# Changing a nanobody against a Chloroflexota DUF559 domain-containing protein

Target, the DUF559 domain-containing protein: MKDLFRTDDPFERLWNALREHRLRPLKNRLAGDYPVDITLRARGGYLGIRCIEDEAACESPAALLPERWQLLQLPVERIRHDLNGCLRQIGAALVELGGSVLGLPTAET

Starting nanobody, numbered sequentially along the chain: DVQLQASGGGSVQAGGSLRLSCVASQNIFDTYTMGWYRQVPGSQRERVALIYSTWISYAGSVEGRFTISRDNAKNSIYLQMNNLKPEDSAVYYCRANGIRQYWGQGTQVTVSS

Modelled complex:
Amino acid sequence: MKDLFRTDDPFERLWNALREHRLRPLKNRLAGDYPVDITLRARGGYLGIRCIEDEAACESPAALLPERWQLLQLPVERIRHDLNGCLRQIGAALVELGGSVLGLPTAET
Amino acid sequence: DVQLQASGGGSVQAGGSLRLSCVASQNIFDTYTMGWYRQVPGSQRERVALIYSTWISYAGSVEGRFTISRDNAKNSIYLQMNNLKPEDSAVYYCRANGIRQYWGQGTQVTVSS
């Protein structure tokens, strides 16, 4: 039996890590018309995550999202080199949204 | 709401140094990626440097000359800018980026040749 290797795709690494933390992420959803790579449920809505190559844009994405959606944009380079930091930031964002973060690292010390 | 207050801009000659500071009104560094952006009139704001915990990223045009740092006890980030060039002249903004985006008021940096 062979597991197909998902070698270096930062999206798949993040998605798998979220599953391992039992957060039940969803792939490739739309927040209204706005595409998000990963969706997490929070107590008041949804947290969308976009894996982005560049943070040059100054546009606020909040105006593009439906009510009860929030967006976190993570650079793919950070996912590659600091996956645990990405998980901590996601966990902190879920707490800010009133969600539970069982099993995720926190930013505490 | 989070307020960001940037300071430390000014005028220097090429080759000089400046240090920018940005104070956040709340402890947000666990939830938000902090950074510095700059803007020349008529252009989009461009990323200069980002920091989250121990992860740091620089724009290529400033790498090796600029250093971002943070002081969690003071809710502050800094940008040490060395070997300044005229093309570094811009309004510099600090930003907190997470599920919301907060911008500081700009601080002008002017580098004369």
């Amino acid at each position: 039996m062979k597991d197909l290797f998902r070698t270096d795709d930062p999206f798949e690494r993040l998605w798998n890590a979220l599953r391992e933390h039992r957060l039940r992420p969803l792939k490739n959803r739309l927040a209204g018309d706005y595409p998000v790579d990963i969706t997490l449920r929070a107590r008041g809505g949804y947290l969308g995550i976009r894996c982005i190559e560049d943070e040059a844009a100054c546009e606020s994405p909040a105006a593009l999202l439906p009510e009860r959606w929030q967006l976190l944009q993570l650079p793919v380079e950070r996912i590659r080199h600091d996956l645990n930091g990405c998980l901590r930031q996601i966990g902190a964002a879920l707490v800010e949204l009133g969600g539970s973060v069982l099993g995720l690292p926190t930013a505490e010390t | 709401d989070v307020q960001l207050q940037a300071s430390g801009g000014g005028s220097v000659q090429a080759g000089g140094s400046l240090r920018l500071s940005c104070v956040a009104s709340q402890n947000i560094f666990d939830t938000y990626t902090m950074g510095w952006y700059r803007q020349v009139p008529g252009s989009q704001r461009e990323r200069v440097a980002l920091i989250y915990s121990t992860w740091i990223s620089y724009a290529g045009s400033v790498e090796g000359r600029f250093t971002i740092s943070r002081d969690n006890a003071k809710n502050s980030i800094y940008l040490q800018m060395n070997n300044l060039k005229p093309e570094d002249s811009a309004v510099y903004y600090c930003r907190a980026n997470g599920i919301r985006q907060y911008w500081g008021q700009g601080t002008q940096v002017t580098v004369s040749s």

All structures and outcomes here are computed, with nothing measured in the lab.

## Round 1: Y32R

The binder's Tyr32, in CDR1, hydrogen-bonds to Glu96 on a target helix. Here's what Y32R does to this binder: it sharply lowers predicted affinity. No reliable binding pose emerges, so the starting design remains the baseline. Arginine looks like a natural partner for glutamate, but its charge probably can't replace the shape of the ring.

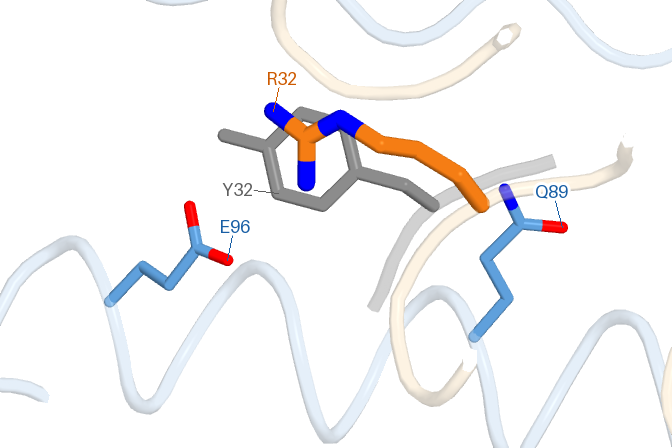
Y32R near target Gln89 and Glu96, with the old side chain gray, the new one orange and target residues blue. Each close-up shows one of several predicted models, with close polar atoms joined by dashes; some don't hold up in repeat predictions, and the text doesn't count them.

## Round 2: S53N and N97E

Binder Ser53 (CDR2) only grazes target Arg88, while Asn97 (CDR3) brushes Glu55 and Gln89. Against the target, this variant is predicted to perform far better than the baseline, and both changes carry forward. Glu97 hydrogen-bonds to Gln73 on a target strand, while Asn53 has no lasting contact. Glutamate's longer reach may be what helps, though neither change is tested alone.

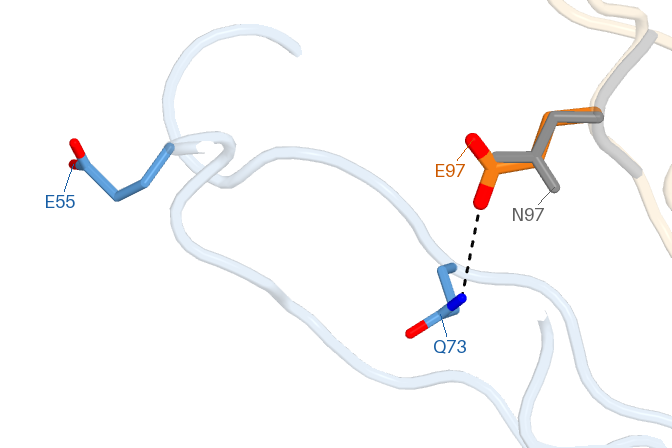
N97E with target Glu55 and Gln73.

## Round 3: L50S

Leu50, in the binder's CDR2, makes no consistent contact with the target. Adding L50S should make predicted binding tighter, so it joins the baseline. Ser50 hydrogen-bonds to Glu55 in a target loop. A small hydroxyl likely suits that carboxylate better than a greasy side chain does.

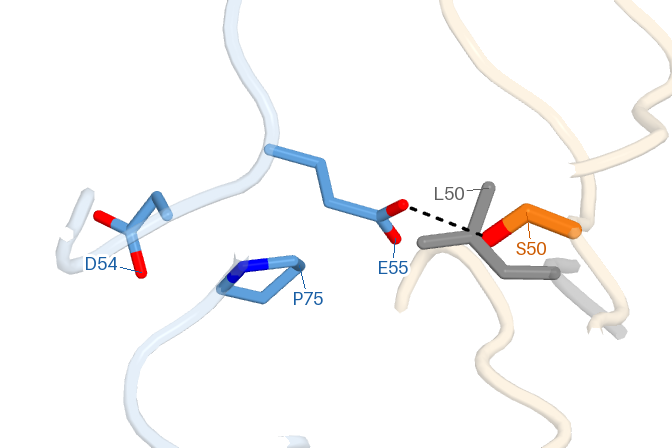
L50S with target Asp54, Glu55 and Pro75.

## Round 4: Y52F and W55Y

In CDR2, binder Tyr52 rests against target Arg78, Gly85 and Gln89 and hydrogen-bonds to the Gln89 backbone. Binder Trp55 covers Glu77, Arg78, His81 and Asp82. The model says this pair weakens the interface, so the baseline stays.

Phe52 keeps the packing but loses the hydrogen bond, and Tyr55 no longer reaches Asp82. Binder Asn53 now bonds to Asp82, and Thr33 switches its bond from Gln89 to Arg78. These new bonds apparently don't repay the missing hydroxyl, the smaller ring, or both.

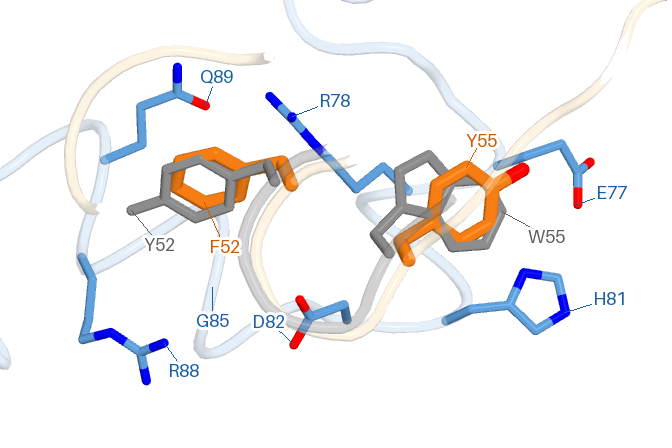
Y52F and W55Y with target Glu77, Arg78, His81, Asp82, Gly85 and Gln89.

## Round 5: I99L and R100E

In CDR3, binder Ile99 nestles against target Gln70, Glu96 and Leu97, and Arg100 forms a salt bridge with Glu96. Against the baseline, these changes are predicted to leave a much poorer binder, and both are dropped. The model finds no convincing pose. Turning a salt bridge into a meeting of negative charges is the obvious suspect, but leucine's different branching could also contribute.

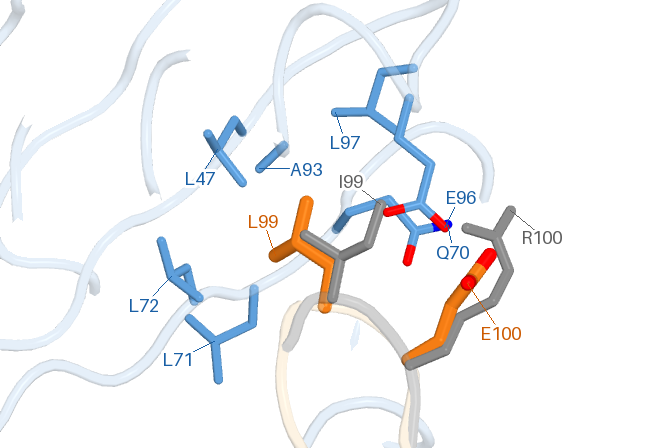
I99L and R100E laid onto the earlier design's pose, near target Gln70, Glu96 and Leu97.

## Round 6: W55I

Binder Trp55 spans target Glu77, Arg78, His81 and Asp82. Here's what W55I does: it greatly reduces predicted affinity, so tryptophan stays.

Ile55 reaches only Asp82. Binder Thr33 again trades Gln89 for Arg78, Tyr52 gains a bond to the Gly85 backbone, and Tyr32 stops packing against Glu96. Being hydrophobic seems insufficient here, since a broad, flat ring can cover much more of these polar side chains.

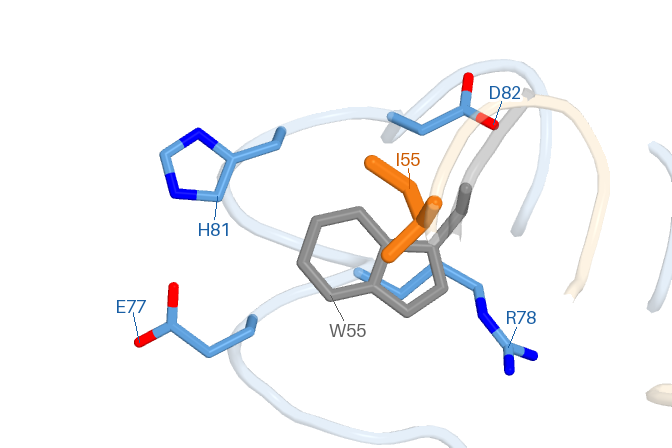
W55I with target Glu77, Arg78, His81 and Asp82.

## Round 7: T31A and Q101Y

Binder Thr31 (CDR1) touches target Ala92 and makes a backbone hydrogen bond with Gln89. Gln101 (CDR3) lies against target Ser60 and hydrogen-bonds to it. In the prediction, this variant performs better than the baseline and replaces it.

Tyr101 lies along the target's Cys58, Glu59 and Ser60 loop and hydrogen-bonds to Gln73. Binder Arg95 also gains a bond to the Ala57 backbone, while Ala31 hardly meets the target. Tyrosine's mix of ring and hydroxyl plausibly explains the gain, though the pair isn't separated.

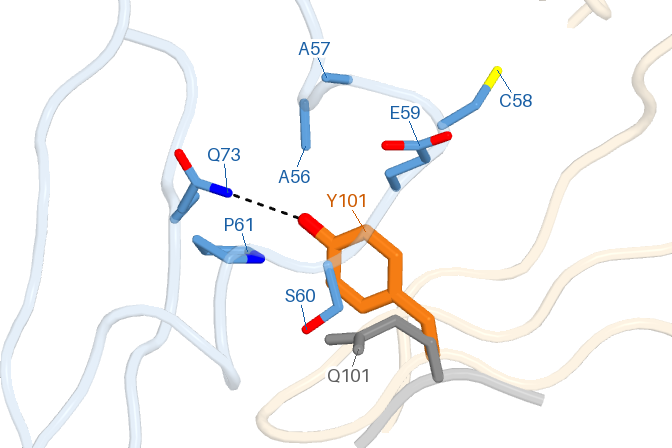
Q101Y with target Ala57, Cys58, Glu59, Ser60 and Gln73.

## Round 8: S50V and Y52S

Binder Ser50 bonds to target Glu55, and Tyr52 sits on Arg78, Gly85 and Gln89, bonding to the Gln89 backbone. Adding S50V and Y52S is expected to make binding weaker, so neither is kept.

Val50 loses hold of Glu55, and Ser52 contacts only Arg78, with a hydrogen bond. Binder Asn53 picks up Asp82 and Gly85, but Thr33 loses its Gln89 bond. Removing either the hydroxyl at 50 or the ring at 52 could account for the drop.

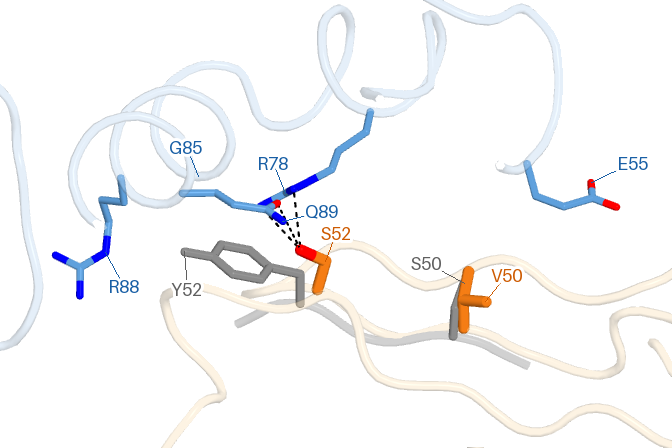
S50V and Y52S with target Glu55, Arg78, Gly85 and Gln89.

## Round 9: I99T

Binder Ile99 sits against target Gln70, Glu96 and Leu97. The model says I99T leaves the interface about as strong as before, and the baseline keeps isoleucine. Thr99 retains Gln70, loses Leu97 and hydrogen-bonds to Glu96. Both residues are beta-branched, so threonine probably fits the same space while trading some packing for a polar bond.

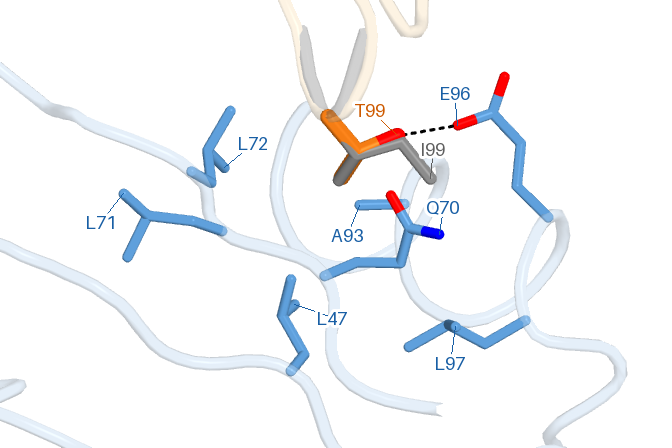
I99T with target Gln70, Glu96 and Leu97.

## Round 10: N53Q and I99H

Binder Asn53 just skims target Arg88, while Ile99 contacts Gln70, Glu96 and Leu97. Against the baseline, N53Q with I99H is predicted to give a far poorer binder, and the pair is discarded. No dependable pose is found. Histidine's rigid ring may fit badly at 99, although a cost from the longer Gln53 can't be excluded.

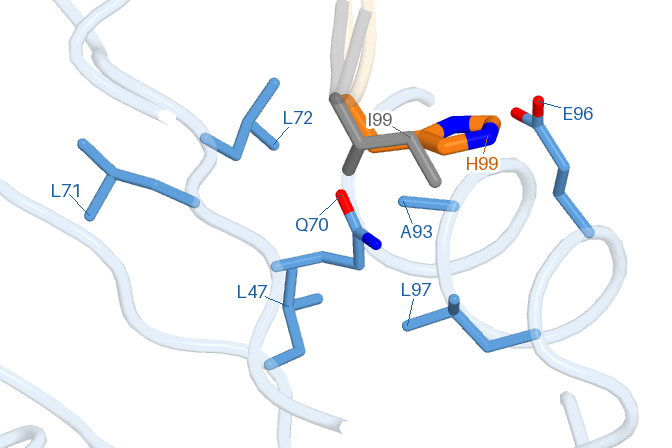
I99H laid onto the earlier design's pose, near target Gln70, Glu96 and Leu97.

## Round 11: A31S and E97L

Binder Ala31 lightly touches target Gln89 and Ala92. Glu97 by now only brushes Ala56, Gln73 and Gln89. Here's what A31S and E97L do: they keep predicted affinity roughly unchanged, and the baseline stands.

Ser31 makes a backbone hydrogen bond with Gln89, and Leu97 leans on Glu55. Binder Arg95 moves its backbone partner from Ala57 to Glu55, Tyr101 gains Pro61, and framework Tyr37 and Trp103 lose Cys58. Gains and losses seem to cancel, and glutamate at 97 looks dispensable in this setting.

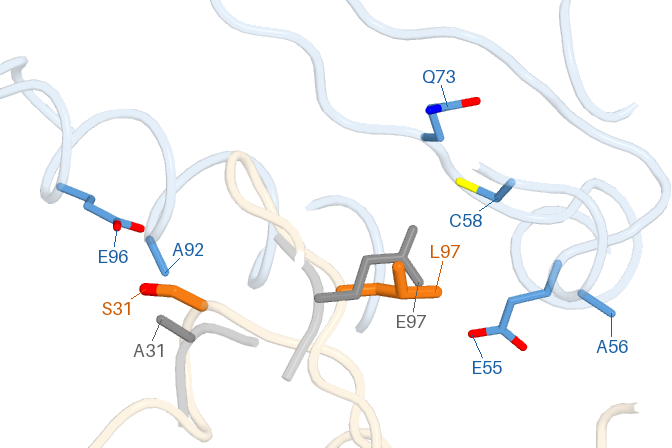
A31S and E97L with target Glu55, Ala56, Cys58, Gln73 and Ala92.

## Round 12: R95S

Binder Arg95, in CDR3, hydrogen-bonds to the backbone of target Ala57. Against the target, the R95S variant is computed to perform far worse than the baseline, so arginine stays.

Ser95 makes no stable contact. Binder Trp103 slips from Cys58 to Glu59 and Tyr32 loses its packing on Glu96, while Thr33 and Tyr52 gain bonds to Arg78 and the Gly85 backbone, respectively. Arginine's length and positive charge probably help secure this acidic loop.

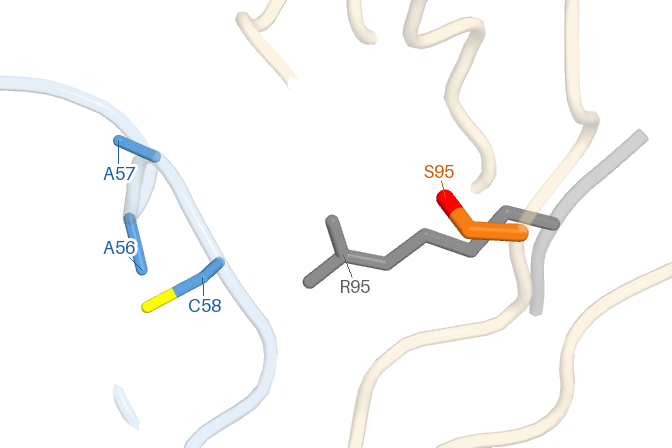
R95S with target Ala56, Ala57 and Cys58.

## Round 13: I99Y

Binder Ile99 occupies the spot between target Gln70, Glu96 and Leu97. Adding I99Y should make predicted binding much weaker, so it is set aside. The variant has no trustworthy pose. Since threonine is tolerated here, the likelier problem is tyrosine's bulk rather than its hydroxyl.

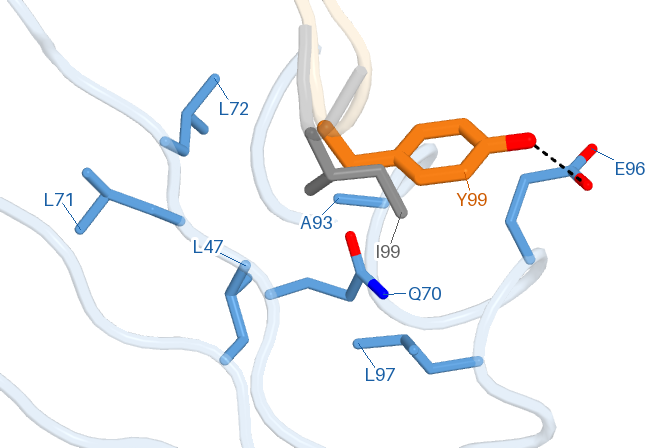
I99Y laid onto the earlier design's pose, near target Gln70, Glu96 and Leu97.

## Round 14: G98M and I99H

Binder Gly98, in CDR3, makes glancing contact with target Leu71, Leu72 and Gln89, next to Ile99 on Gln70, Glu96 and Leu97. The model says this pair severely weakens the interface, and the baseline holds. Again no pose is well supported. Methionine may crowd the target strand or restrict the loop, but His99 also appears in round 10's steep drop, so Met98's share is unknown.

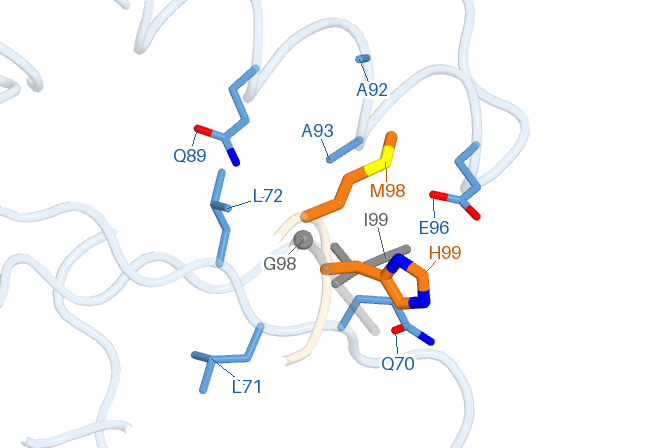
G98M and I99H laid onto the earlier design's pose, near target Gln70, Leu71, Leu72, Gln89 and Glu96.

## Round 15: Y32F and S50A

Binder Tyr32 rests on target Glu96 and hydrogen-bonds to it, while Ser50 bonds to Glu55. Against the baseline, Y32F with S50A is predicted to leave a poorer binder, so neither carries forward. Phe32 only grazes Gln89 and Glu96, and Ala50 scarcely reaches Glu55. Each change removes a hydroxyl that bonds to a glutamate, which suggests at least one of those bonds matters.

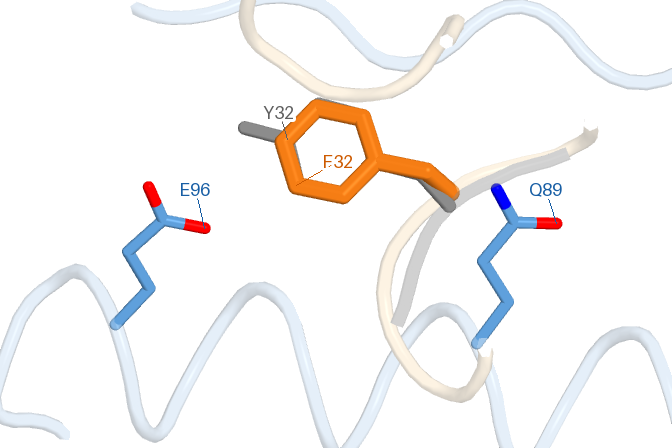
Y32F with target Gln89 and Glu96.

## Round 16: R95S and I99T

Binder Arg95 bonds to the target's Ala57 backbone, and Ile99 meets Gln70, Glu96 and Leu97. Here's what the pair does: it lowers predicted affinity, leaving the baseline in place.

Ser95 again has no lasting contact, while Thr99 touches Gln70 and bonds to Glu96. Given rounds 9 and 12, losing arginine is the likely cause. The contacts don't explain why the drop is milder than with R95S alone.

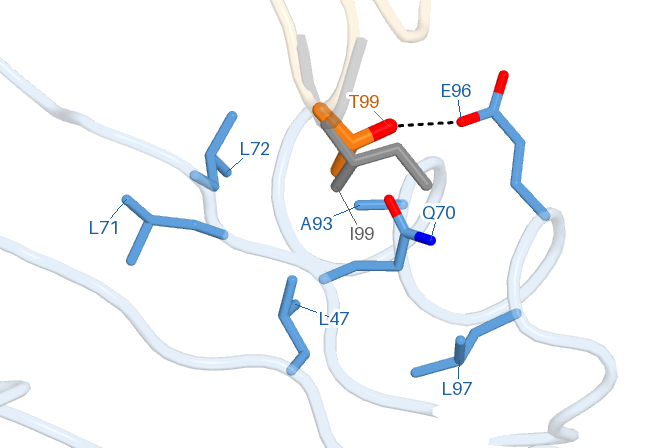
I99T with target Gln70, Glu96 and Leu97.

## The resulting design

The best design comes from round 7 and carries T31A, L50S, S53N, N97E and Q101Y. It is predicted to bind far better than the starting nanobody, with a confidently modelled interface.

Final sequence: DVQLQASGGGSVQAGGSLRLSCVASQNIFDAYTMGWYRQVPGSQRERVASIYNTWISYAGSVEGRFTISRDNAKNSIYLQMNNLKPEDSAVYYCRAEGIRYYWGQGTQVTVSS

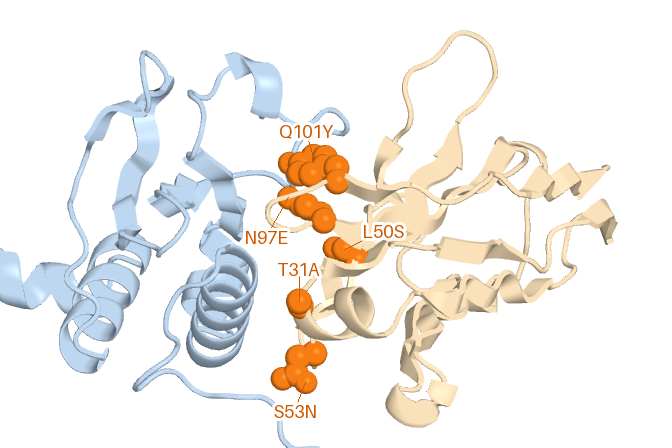
The final complex, with the target pale blue, the binder pale orange and side chains that differ from the start as orange spheres.

## What this target wants

Around target Glu96, the predictions favor binder Tyr32, a positive Arg100 and a compact, beta-branched residue at 99, either isoleucine or threonine. Along the Glu77 to Gln89 stretch, they favor broad aromatics: Trp55 for coverage and Tyr52 for packing plus a backbone bond, with Thr33 bonding to Gln89.

At the target's Glu55 to Ser60 loop, they favor a small hydroxyl at binder position 50 and the long, positive Arg95. Tyr101 links that loop to Gln73, supported by framework Tyr37 and Trp103 on Cys58 and Arg47 on Glu55. Binder positions 31 and 97 appear more forgiving.

The predictions argue against arginine at 32, isoleucine at 55, serine at 95 and bulky rings at 99. On evidence from paired changes only, they also discourage a negative charge at 100 and stripping the hydroxyls from 32, 50 or 52.